# Mutations in a minibinder against a DUF1987 domain-containing protein

The target is a DUF1987 domain-containing protein from a Bacteroidota bacterium.

Target sequence: MNPLSIKGTEDMPEVIMDKENGIFKVSGNSFSDDPISTFKPIFDWVDEYIKAPNSETVLEIKMNYMNTASSKQITELLMRFKKAEAASNVLVKWHYDKMDDDMKFDGETLKAVVQMNFDLLEY

Starting binder sequence: MEEERIEIIRIIRRIEFIRYLMEEYGEDREIVLRLFLIVIRNLLRRTRDRERKRRLKRQMRRMKRLYKNGDNDIYDLFDELMEELEQ

Computed backbone of the complex, before any changes:
Amino acid sequence: MNPLSIKGTEDMPEVIMDKENGIFKVSGNSFSDDPISTFKPIFDWVDEYIKAPNSETVLEIKMNYMNTASSKQITELLMRFKKAEAASNVLVKWHYDKMDDDMKFDGETLKAVVQMNFDLLEY
Amino acid sequence: MEEERIEIIRIIRRIEFIRYLMEEYGEDREIVLRLFLIVIRNLLRRTRDRERKRRLKRQMRRMKRLYKNGDNDIYDLFDELMEELEQ
């Protein structure tokens, strides 16, 4: 399965999805006015991955900023990875800057909703 | 003030996100309970008034009871809490 690598910009997140090396990371900024198009290749990759996932899957989320539309897409991403729980030990690592109350709130809220193994990690 | 404007924007964004999650997942009563608990615990941390704290704790106990009993009044109680947050 080929890895997915998307370079981040000021408006678009960096994405690394690599089954062989066990790297599942979304980071940076998401201000996209068309987040559905931004996230579609990521969702397509994850939908293929969950058909035969690794025994362990650690998804790392480390966003500097997200608009509300992006937060909706991150929620959908988590729900897709949740489908891998049947065949994989899935853990979400949600990183937030200690000064970022909004990212902390989003992480706490998503942890409550998605019902996944979910670590909130302050930095 | 600039600080007051930033705080208002943060509150609006949080409400918008909570409303989205209710729209998408609120048919699952357990999710309604979990969202309620996130919001009410956030209010309890910020509240200094003893009377308001006691009322919020009574609302939290009532929500847990309604949830356990399969009572759909959980949605009405959630709306009451969101109205309080929006003020």
């Amino acid at each position: 399965m080929n890895p997915l690598s998307i370079k981040g910009t000021e408006d678009m997140p960096e994405v690394i999805m690599d089954k062989e090396n066990g790297i599942f990371k979304v980071s940076g900024n998401s201000f996209s006015d068309d987040p559905i198009s931004t996230f579609k290749p990521i969702f397509d990759w994850v939908d293929e991955y969950i058909k035969a996932p690794n025994s362990e899957t650690v998804l790392e989320i480390k966003m500097n900023y997200m608009n509300t539309a992006s937060s909706k897409q991150i929620t959908e991403l988590l729900m897709r990875f949740k489908k891998a729980e049947a065949a994989s030990n899935v853990l979400v690592k949600w990183h937030y800057d200690k000064m970022d109350d909004d990212m902390k709130f989003d992480g706490e809220t998503l942890k409550a909703v998605v019902q996944m193994n979910f670590d909130l990690l302050e930095y | 003030m600039e600080e007051e404007r930033i705080e208002i924007i943060r509150i609006i964004r949080r409400i918008e996100f909570i409303r989205y999650l209710m729209e998408e997942y609120g048919e699952d009563r357990e999710i309604v309970l979990r969202l309620f608990l996130i919001v009410i615990r956030n209010l309890l941390r910020r509240t200094r008034d003893r009377e308001r704290k006691r009322r919020l704790k009574r609302q939290m106990r009532r929500m847990k009871r309604l949830y356990k009993n399969g009572d759909n009044d959980i949605y009405d109680l959630f709306d009451e809490l969101m109205e309080e947050l929006e003020q």

All structures and binding outcomes here are computational predictions, and none has been measured.

## The binder's first helix

The first variant changes binder phenylalanine 17 to isoleucine and isoleucine 18 to valine. Phe17 rests against target Ser71, Asp106 and Leu110, and Ile18 against target Phe105. The pair is predicted to impair binding, so the starting design remains the incumbent, the best so far and the basis of the next variant. Ile17 meets target Thr68 and Ser71 but misses Asp106 and Leu110, suggesting that it lacks the ring's reach.

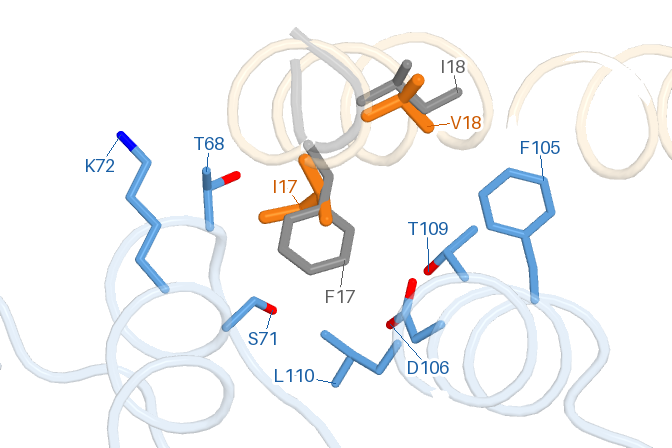
Phenylalanine 17 to isoleucine and isoleucine 18 to valine, with old side chains gray, new ones orange and target residues, including Ser71, Phe105 and Leu110, blue. In every panel, a dashed line is a polar contact in that particular model; a bond that most other predictions lack is treated as absent in the text.

Arginine 13 to lysine comes with tyrosine 25 to valine. Binder Arg13 hydrogen-bonds to target Ser71 and the Met66 backbone and forms a salt bridge with Asp106, while Tyr25 contacts target Thr75 and Met79. Relative to the incumbent, predicted binding falls. Lys13 only grazes target Thr68, and Val25 contacts target Val113 instead. Lysine keeps the charge but probably cannot reproduce arginine's spread of hydrogen bonds.

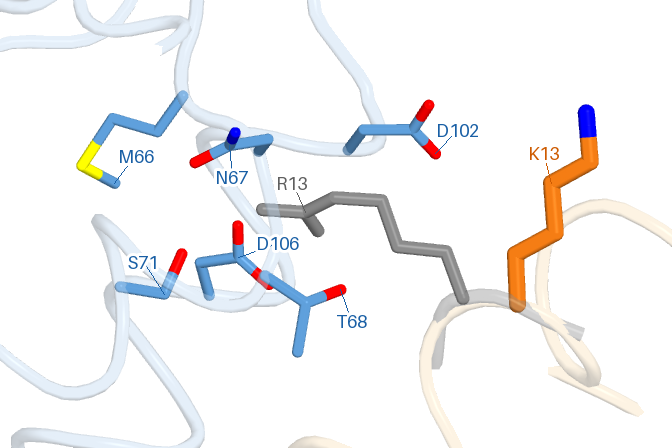
Arginine 13 to lysine, with target Met66, Thr68, Ser71 and Asp106.

Arginine 13 to methionine alters the same network, alongside arginine 14 to tyrosine. Binder Arg14 pairs with target Asp102 and lies against Phe105. These mutations are expected to weaken binding greatly. The binder cannot be placed reliably, so new contacts are unknown, but removing positive charges opposite the target's aspartates is a plausible cause.

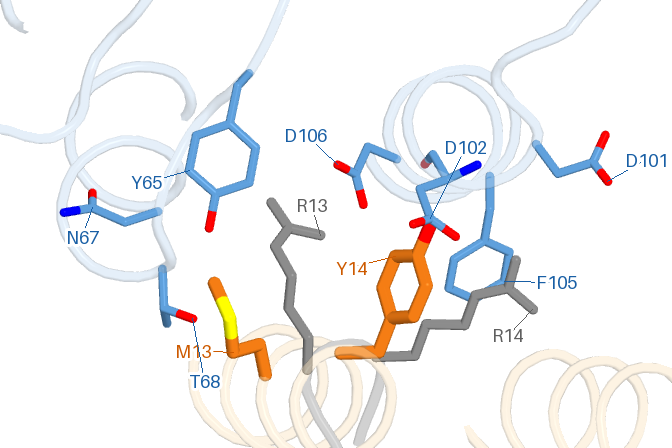
Arginine 13 to methionine and arginine 14 to tyrosine, with target Asp102, Phe105 and Asp106.

## Around target Phe105 and Ser71

Still on the starting design, isoleucine 11 to arginine is combined with asparagine 42 to phenylalanine in the second helix. Neither original residue touches the target consistently. The pair merits attention because it improves predicted binding, and it becomes the incumbent. Phe42 settles against target Phe105, and binder Arg45 and Arg46 gain salt bridges to target Glu108 and Asp101, respectively. Arg11 makes no stable contact, so the added aromatic packing is the likelier explanation, although neither mutation is tested alone.

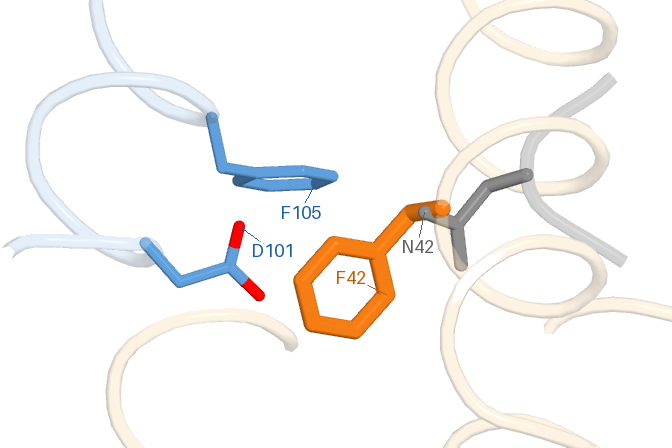
Asparagine 42 to phenylalanine, with target Asp101 and Phe105.

Glutamate 16 to aspartate is paired with phenylalanine 17 to asparagine. In the new incumbent, Glu16 hydrogen-bonds to target Thr68, and Phe17 contacts target Ser71 and Leu110. The effect on modelled binding is to reduce it. Asp16 touches Thr68 without the hydrogen bond, and Asn17 bonds to target Asp106. That polar contact apparently does not repay the lost interactions.

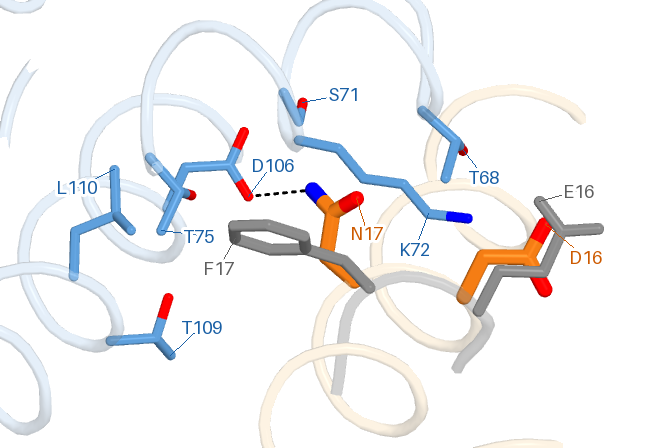
Glutamate 16 to aspartate and phenylalanine 17 to asparagine, with target Thr68, Asp106 and Leu110.

Arginine 14 to tyrosine returns with phenylalanine 17 to tyrosine. The arginine engages target Asp102 and Phe105, and the phenylalanine target Ser71 and Leu110. Binding is expected to be much weaker. Tyr14 keeps the Phe105 contact but cannot form the salt bridge. Tyr17 leaves Leu110, touches target Thr109 and hydrogen-bonds to Thr75. Lost charge pairing and altered ring packing may both contribute.

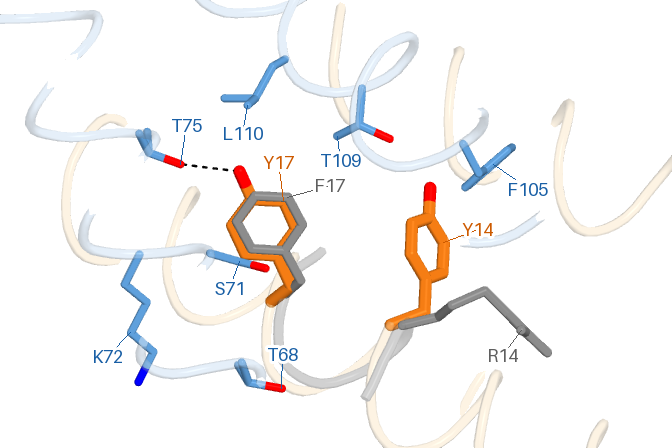
Arginine 14 to tyrosine and phenylalanine 17 to tyrosine, with target Thr75, Phe105 and Leu110.

Phenylalanine 17 to tyrosine is next combined with phenylalanine 42 to methionine, changing rings that contact target Leu110 and Phe105, respectively. This combination is predicted to impair binding. Tyr17 again gives up Leu110 and bonds to target Thr75, while Met42 stays on Phe105. New hydrogen bonds elsewhere do not rescue it. The loss is smaller than in the preceding variant, hinting that replacing binder Arg14 costs more than this change at position 42.

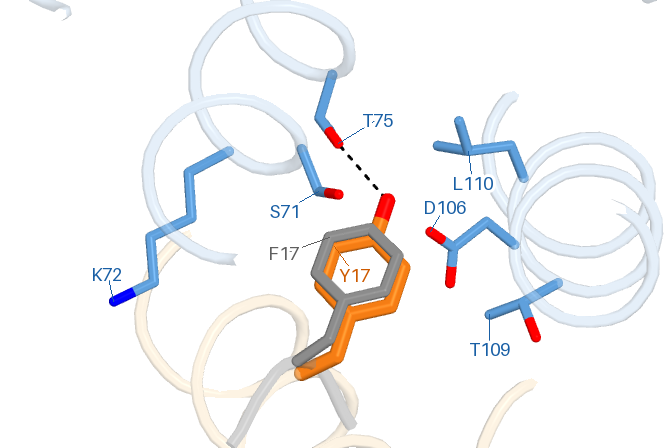
Phenylalanine 17 to tyrosine, with target Ser71, Thr75, Thr109 and Leu110.

Arginine 46 to lysine changes a second-helix residue that forms a salt bridge with target Asp101. It does essentially nothing to predicted binding, and the incumbent keeps arginine. Lys46 makes the same bridge, so a positive charge of either shape seems sufficient here.

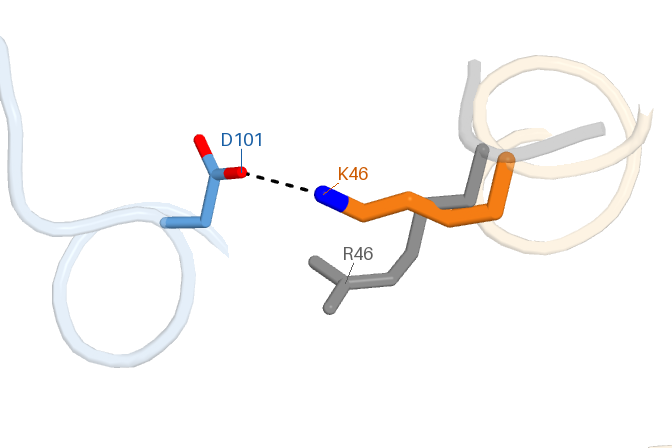
Arginine 46 to lysine, with target Asp101.

## Around target Lys72, Thr75 and Val113

Tyrosine 20 to glutamine accompanies leucine 21 to methionine in the first helix. Binder Tyr20 lies against target Lys72 and Thr75, and Leu21 against target Val113. The pair is expected to weaken binding. Gln20 retains only Lys72, whereas Met21 reaches both Thr75 and Val113. Loss of the ring's broad surface may be responsible, though the methionine could share the blame.

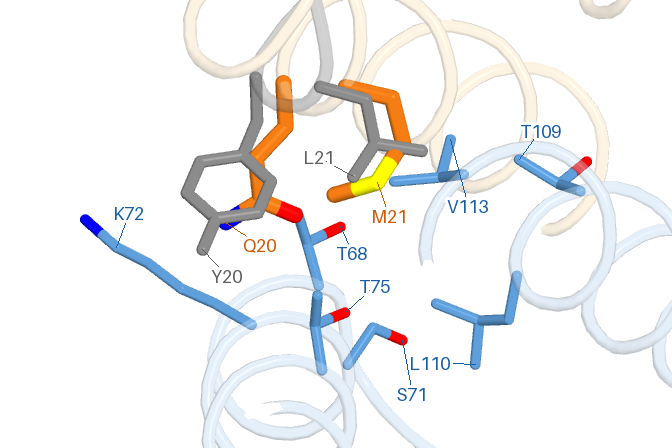
Tyrosine 20 to glutamine and leucine 21 to methionine, with target Lys72, Thr75 and Val113.

Leucine 21 to lysine, alone, replaces the side chain resting on target Val113. It is instructive because it severely impairs predicted binding. No dependable bound arrangement emerges. A likely reason is the cost of stripping water from a charged group beside a nonpolar surface.

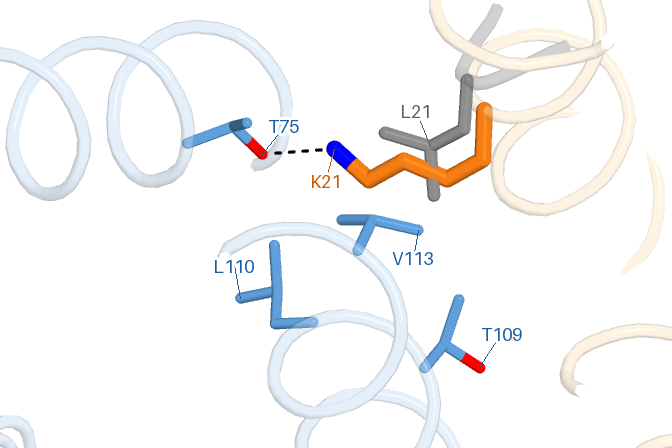
Leucine 21 to lysine, with target Thr75, Leu110 and Val113.

Phenylalanine 17 to leucine and tyrosine 20 to glutamate replace the ring on target Ser71 and Leu110 and the ring on target Lys72 and Thr75. Compared with the incumbent, computed binding declines. Leu17 shifts to target Asp106 and Thr109, and Glu20 forms a salt bridge with Lys72 but loses Thr75. The new charge pair seems insufficient to replace the aromatic packing.

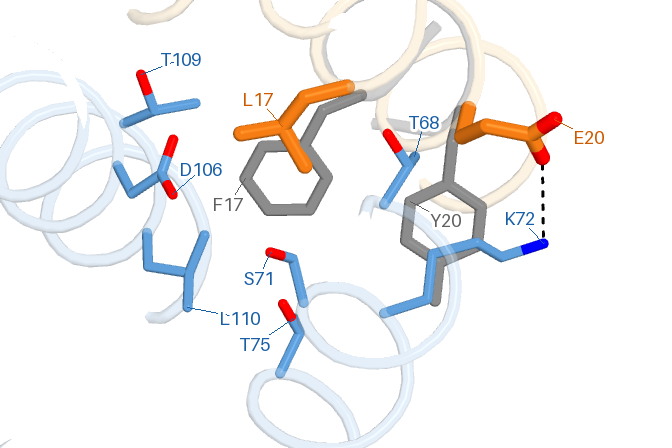
Phenylalanine 17 to leucine and tyrosine 20 to glutamate, with target Lys72, Asp106 and Thr109.

## Contacts along both binder helices

Tyrosine 20 to phenylalanine comes with arginine 45 to tyrosine. Binder Tyr20 covers target Lys72 and Thr75, and Arg45 pairs with target Glu108. Weaker binding is expected. Phe20 preserves the packing, but Tyr45 finds no lasting partner, and binder Arg46 loses its bridge to target Asp101. The missing salt bridges are the more probable cause.

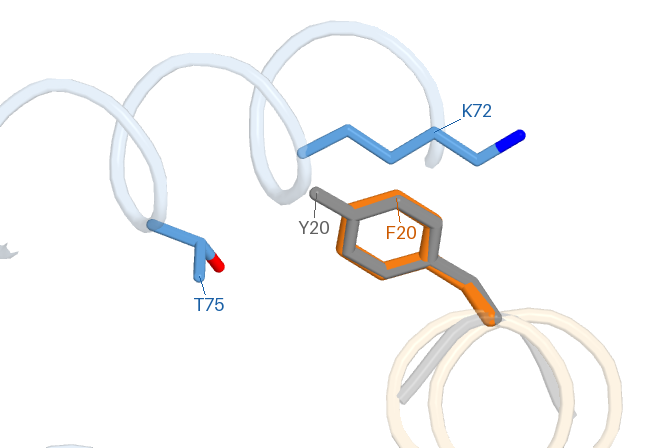
Tyrosine 20 to phenylalanine, with target Lys72 and Thr75.

Aspartate 28 to valine, in a binder loop, is joined by valine 39 to phenylalanine in the second helix. The original residues only brush target Gln115 and Phe105, respectively. The variant is predicted to impair binding. Val28 has no consistent contact, while Phe39 lies against Phe105. These contacts do not explain the loss.

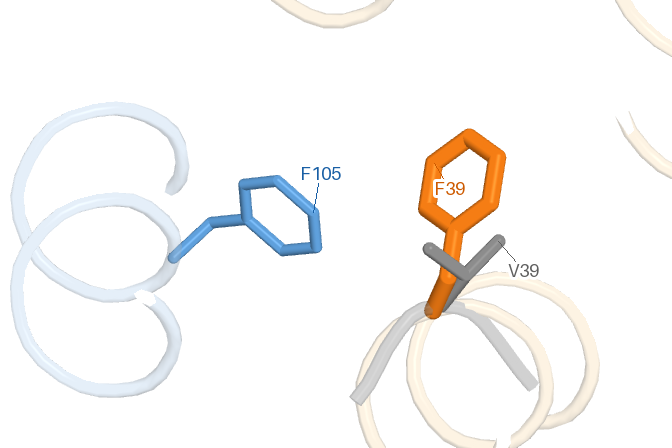
Valine 39 to phenylalanine, with target Phe105.

Isoleucine 31 to valine and leucine 35 to alanine shorten second-helix side chains. Ile31 skims target Val113 and Gln115, and Leu35 rests on Val113. The effect on predicted binding is a large reduction. Val31 contacts Val113, but Ala35 no longer holds the target, plausibly leaving a gap in the hydrophobic interface.

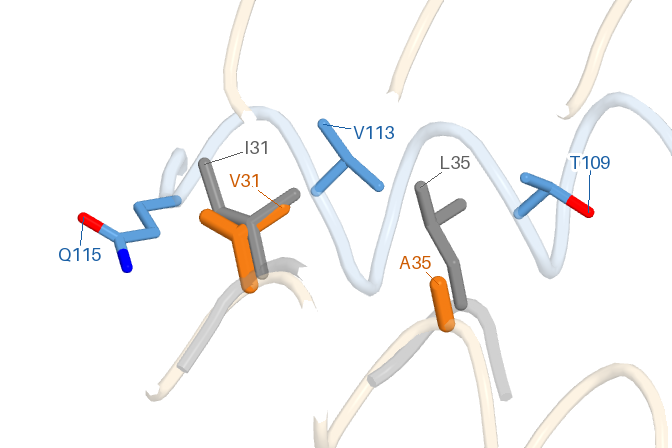
Isoleucine 31 to valine and leucine 35 to alanine, with target Thr109, Val113 and Gln115.

Tyrosine 25 to phenylalanine removes the hydroxyl from a ring that now contacts target Met79 and Val113. It is expected to improve binding and is carried into the incumbent. Phe25 keeps those partners and adds target Thr75. Binder Ile18 and Leu35 also gain contact with target Thr109, and Ile31 with target Val113. A ring without the hydroxyl probably sits better on this largely nonpolar patch.

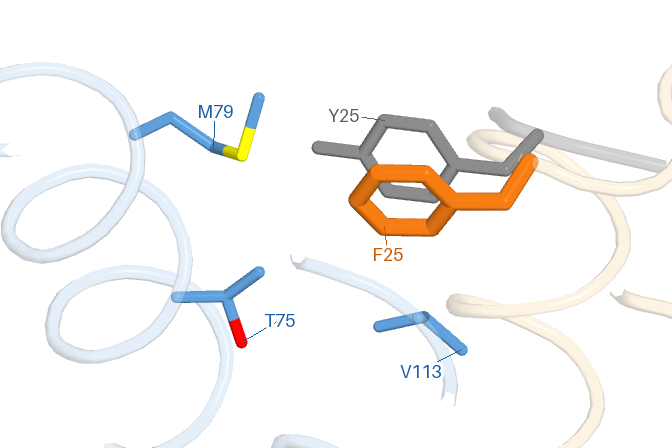
Tyrosine 25 to phenylalanine, with target Thr75, Met79 and Val113.

Arginine 10 to lysine is combined with isoleucine 38 to valine. Binder Arg10 forms a salt bridge with target Asp102, and Ile38 touches target Phe105, Glu108 and Thr109. The pair is notable for improving modelled binding, and it becomes the incumbent. Both new residues keep the same partners. Binder Arg45 gains a bridge to target Asp101 but also approaches the like-charged Lys104. The contacts offer no clear explanation, and neither mutation can be credited alone.

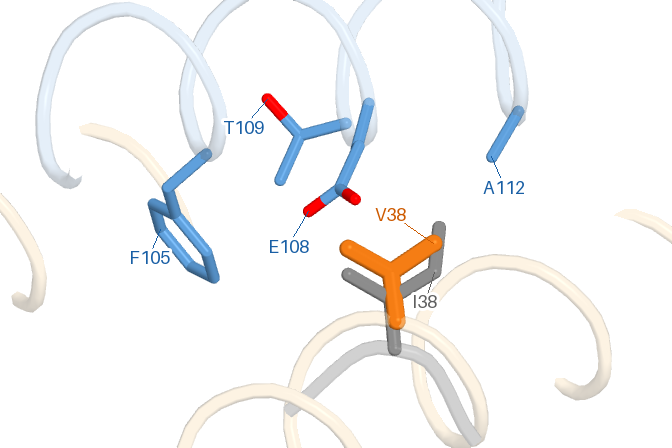
Isoleucine 38 to valine, with target Phe105, Glu108 and Thr109.

Arginine 13 to asparagine is paired with phenylalanine 25 to lysine. Binder Arg13 holds the target's Met66 backbone and Asp106, while Phe25 covers target Thr75, Met79 and Val113. Relative to the incumbent, predicted binding drops sharply. Asn13 hydrogen-bonds to target Tyr65 and Thr68 instead, and Lys25 retains only Val113. The variant probably suffers from losing a salt bridge while placing a charge on a nonpolar patch.

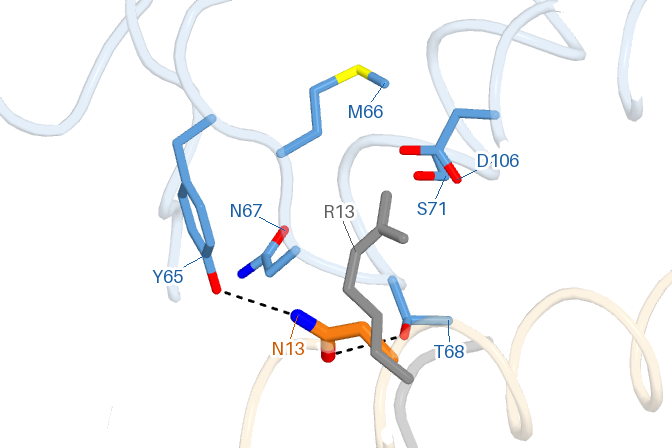
Arginine 13 to asparagine, with target Tyr65, Met66, Thr68 and Asp106.

Leucine 21 to glutamine puts a neutral, polar side chain where leucine meets target Val113. It is expected to leave binding about as it is, and the incumbent keeps leucine. Gln21 maintains the Val113 contact and hydrogen-bonds to target Thr75, which may offset the cost of burying its amide. The contrast with lysine suggests that this position tolerates polarity better than positive charge.

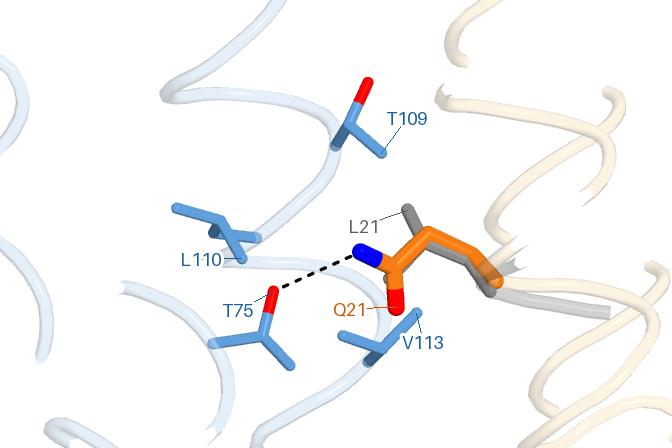
Leucine 21 to glutamine, with target Thr75 and Val113.

## The whole interface

The best design carries arginine 10 to lysine, isoleucine 11 to arginine, tyrosine 25 to phenylalanine, isoleucine 38 to valine and asparagine 42 to phenylalanine. It is predicted to bind far better than the starting design, and its interface is modelled with confidence.

Final binder sequence: MEEERIEIIKRIRRIEFIRYLMEEFGEDREIVLRLFLVVIRFLLRRTRDRERKRRLKRQMRRMKRLYKNGDNDIYDLFDELMEELEQ

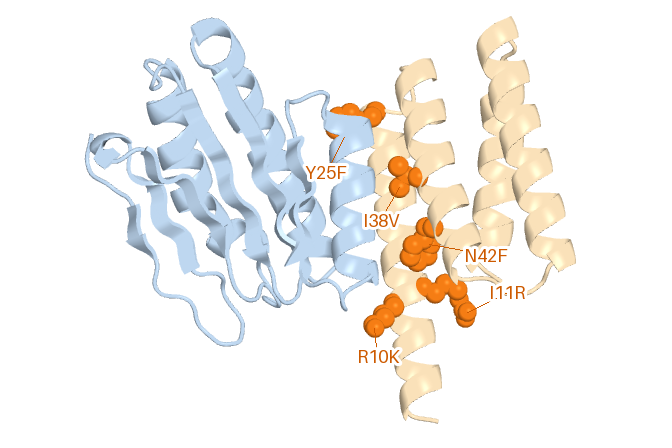
The final complex, with the target pale blue, the binder pale orange and side chains that differ from the start as orange spheres.

The predictions favor positive side chains facing the target's acidic residues. Binder Arg13 engages target Asp106 and the Met66 backbone, Lys10 and Arg14 pair with target Asp102, and Arg45 and Arg46 between them serve target Asp101 and Glu108. Lysine is accommodated at binder positions 10 and 46. Every variant replacing Arg13, Arg14 or Arg45 fares worse, though each carries another mutation.

They also favor broad aromatic and aliphatic packing: binder Phe17 on target Ser71 and Leu110, a ring at position 20 on target Lys72 and Thr75, and Phe25 on target Thr75, Met79 and Val113. Binder Leu21, Ile31 and Leu35 gather around target Val113, while binder Ile18, Val38, Val39 and Phe42 surround target Phe105. Phenylalanine over tyrosine at position 25 is the only gain traced to a single mutation.

The predictions argue against lysine at binder position 21 and, on the evidence of paired mutations, against replacing Phe17, shortening Ile31 and Leu35 together, or putting valine or lysine at position 25. An added hydrogen bond or salt bridge generally fails to restore predicted binding when an aromatic contact is given up for it.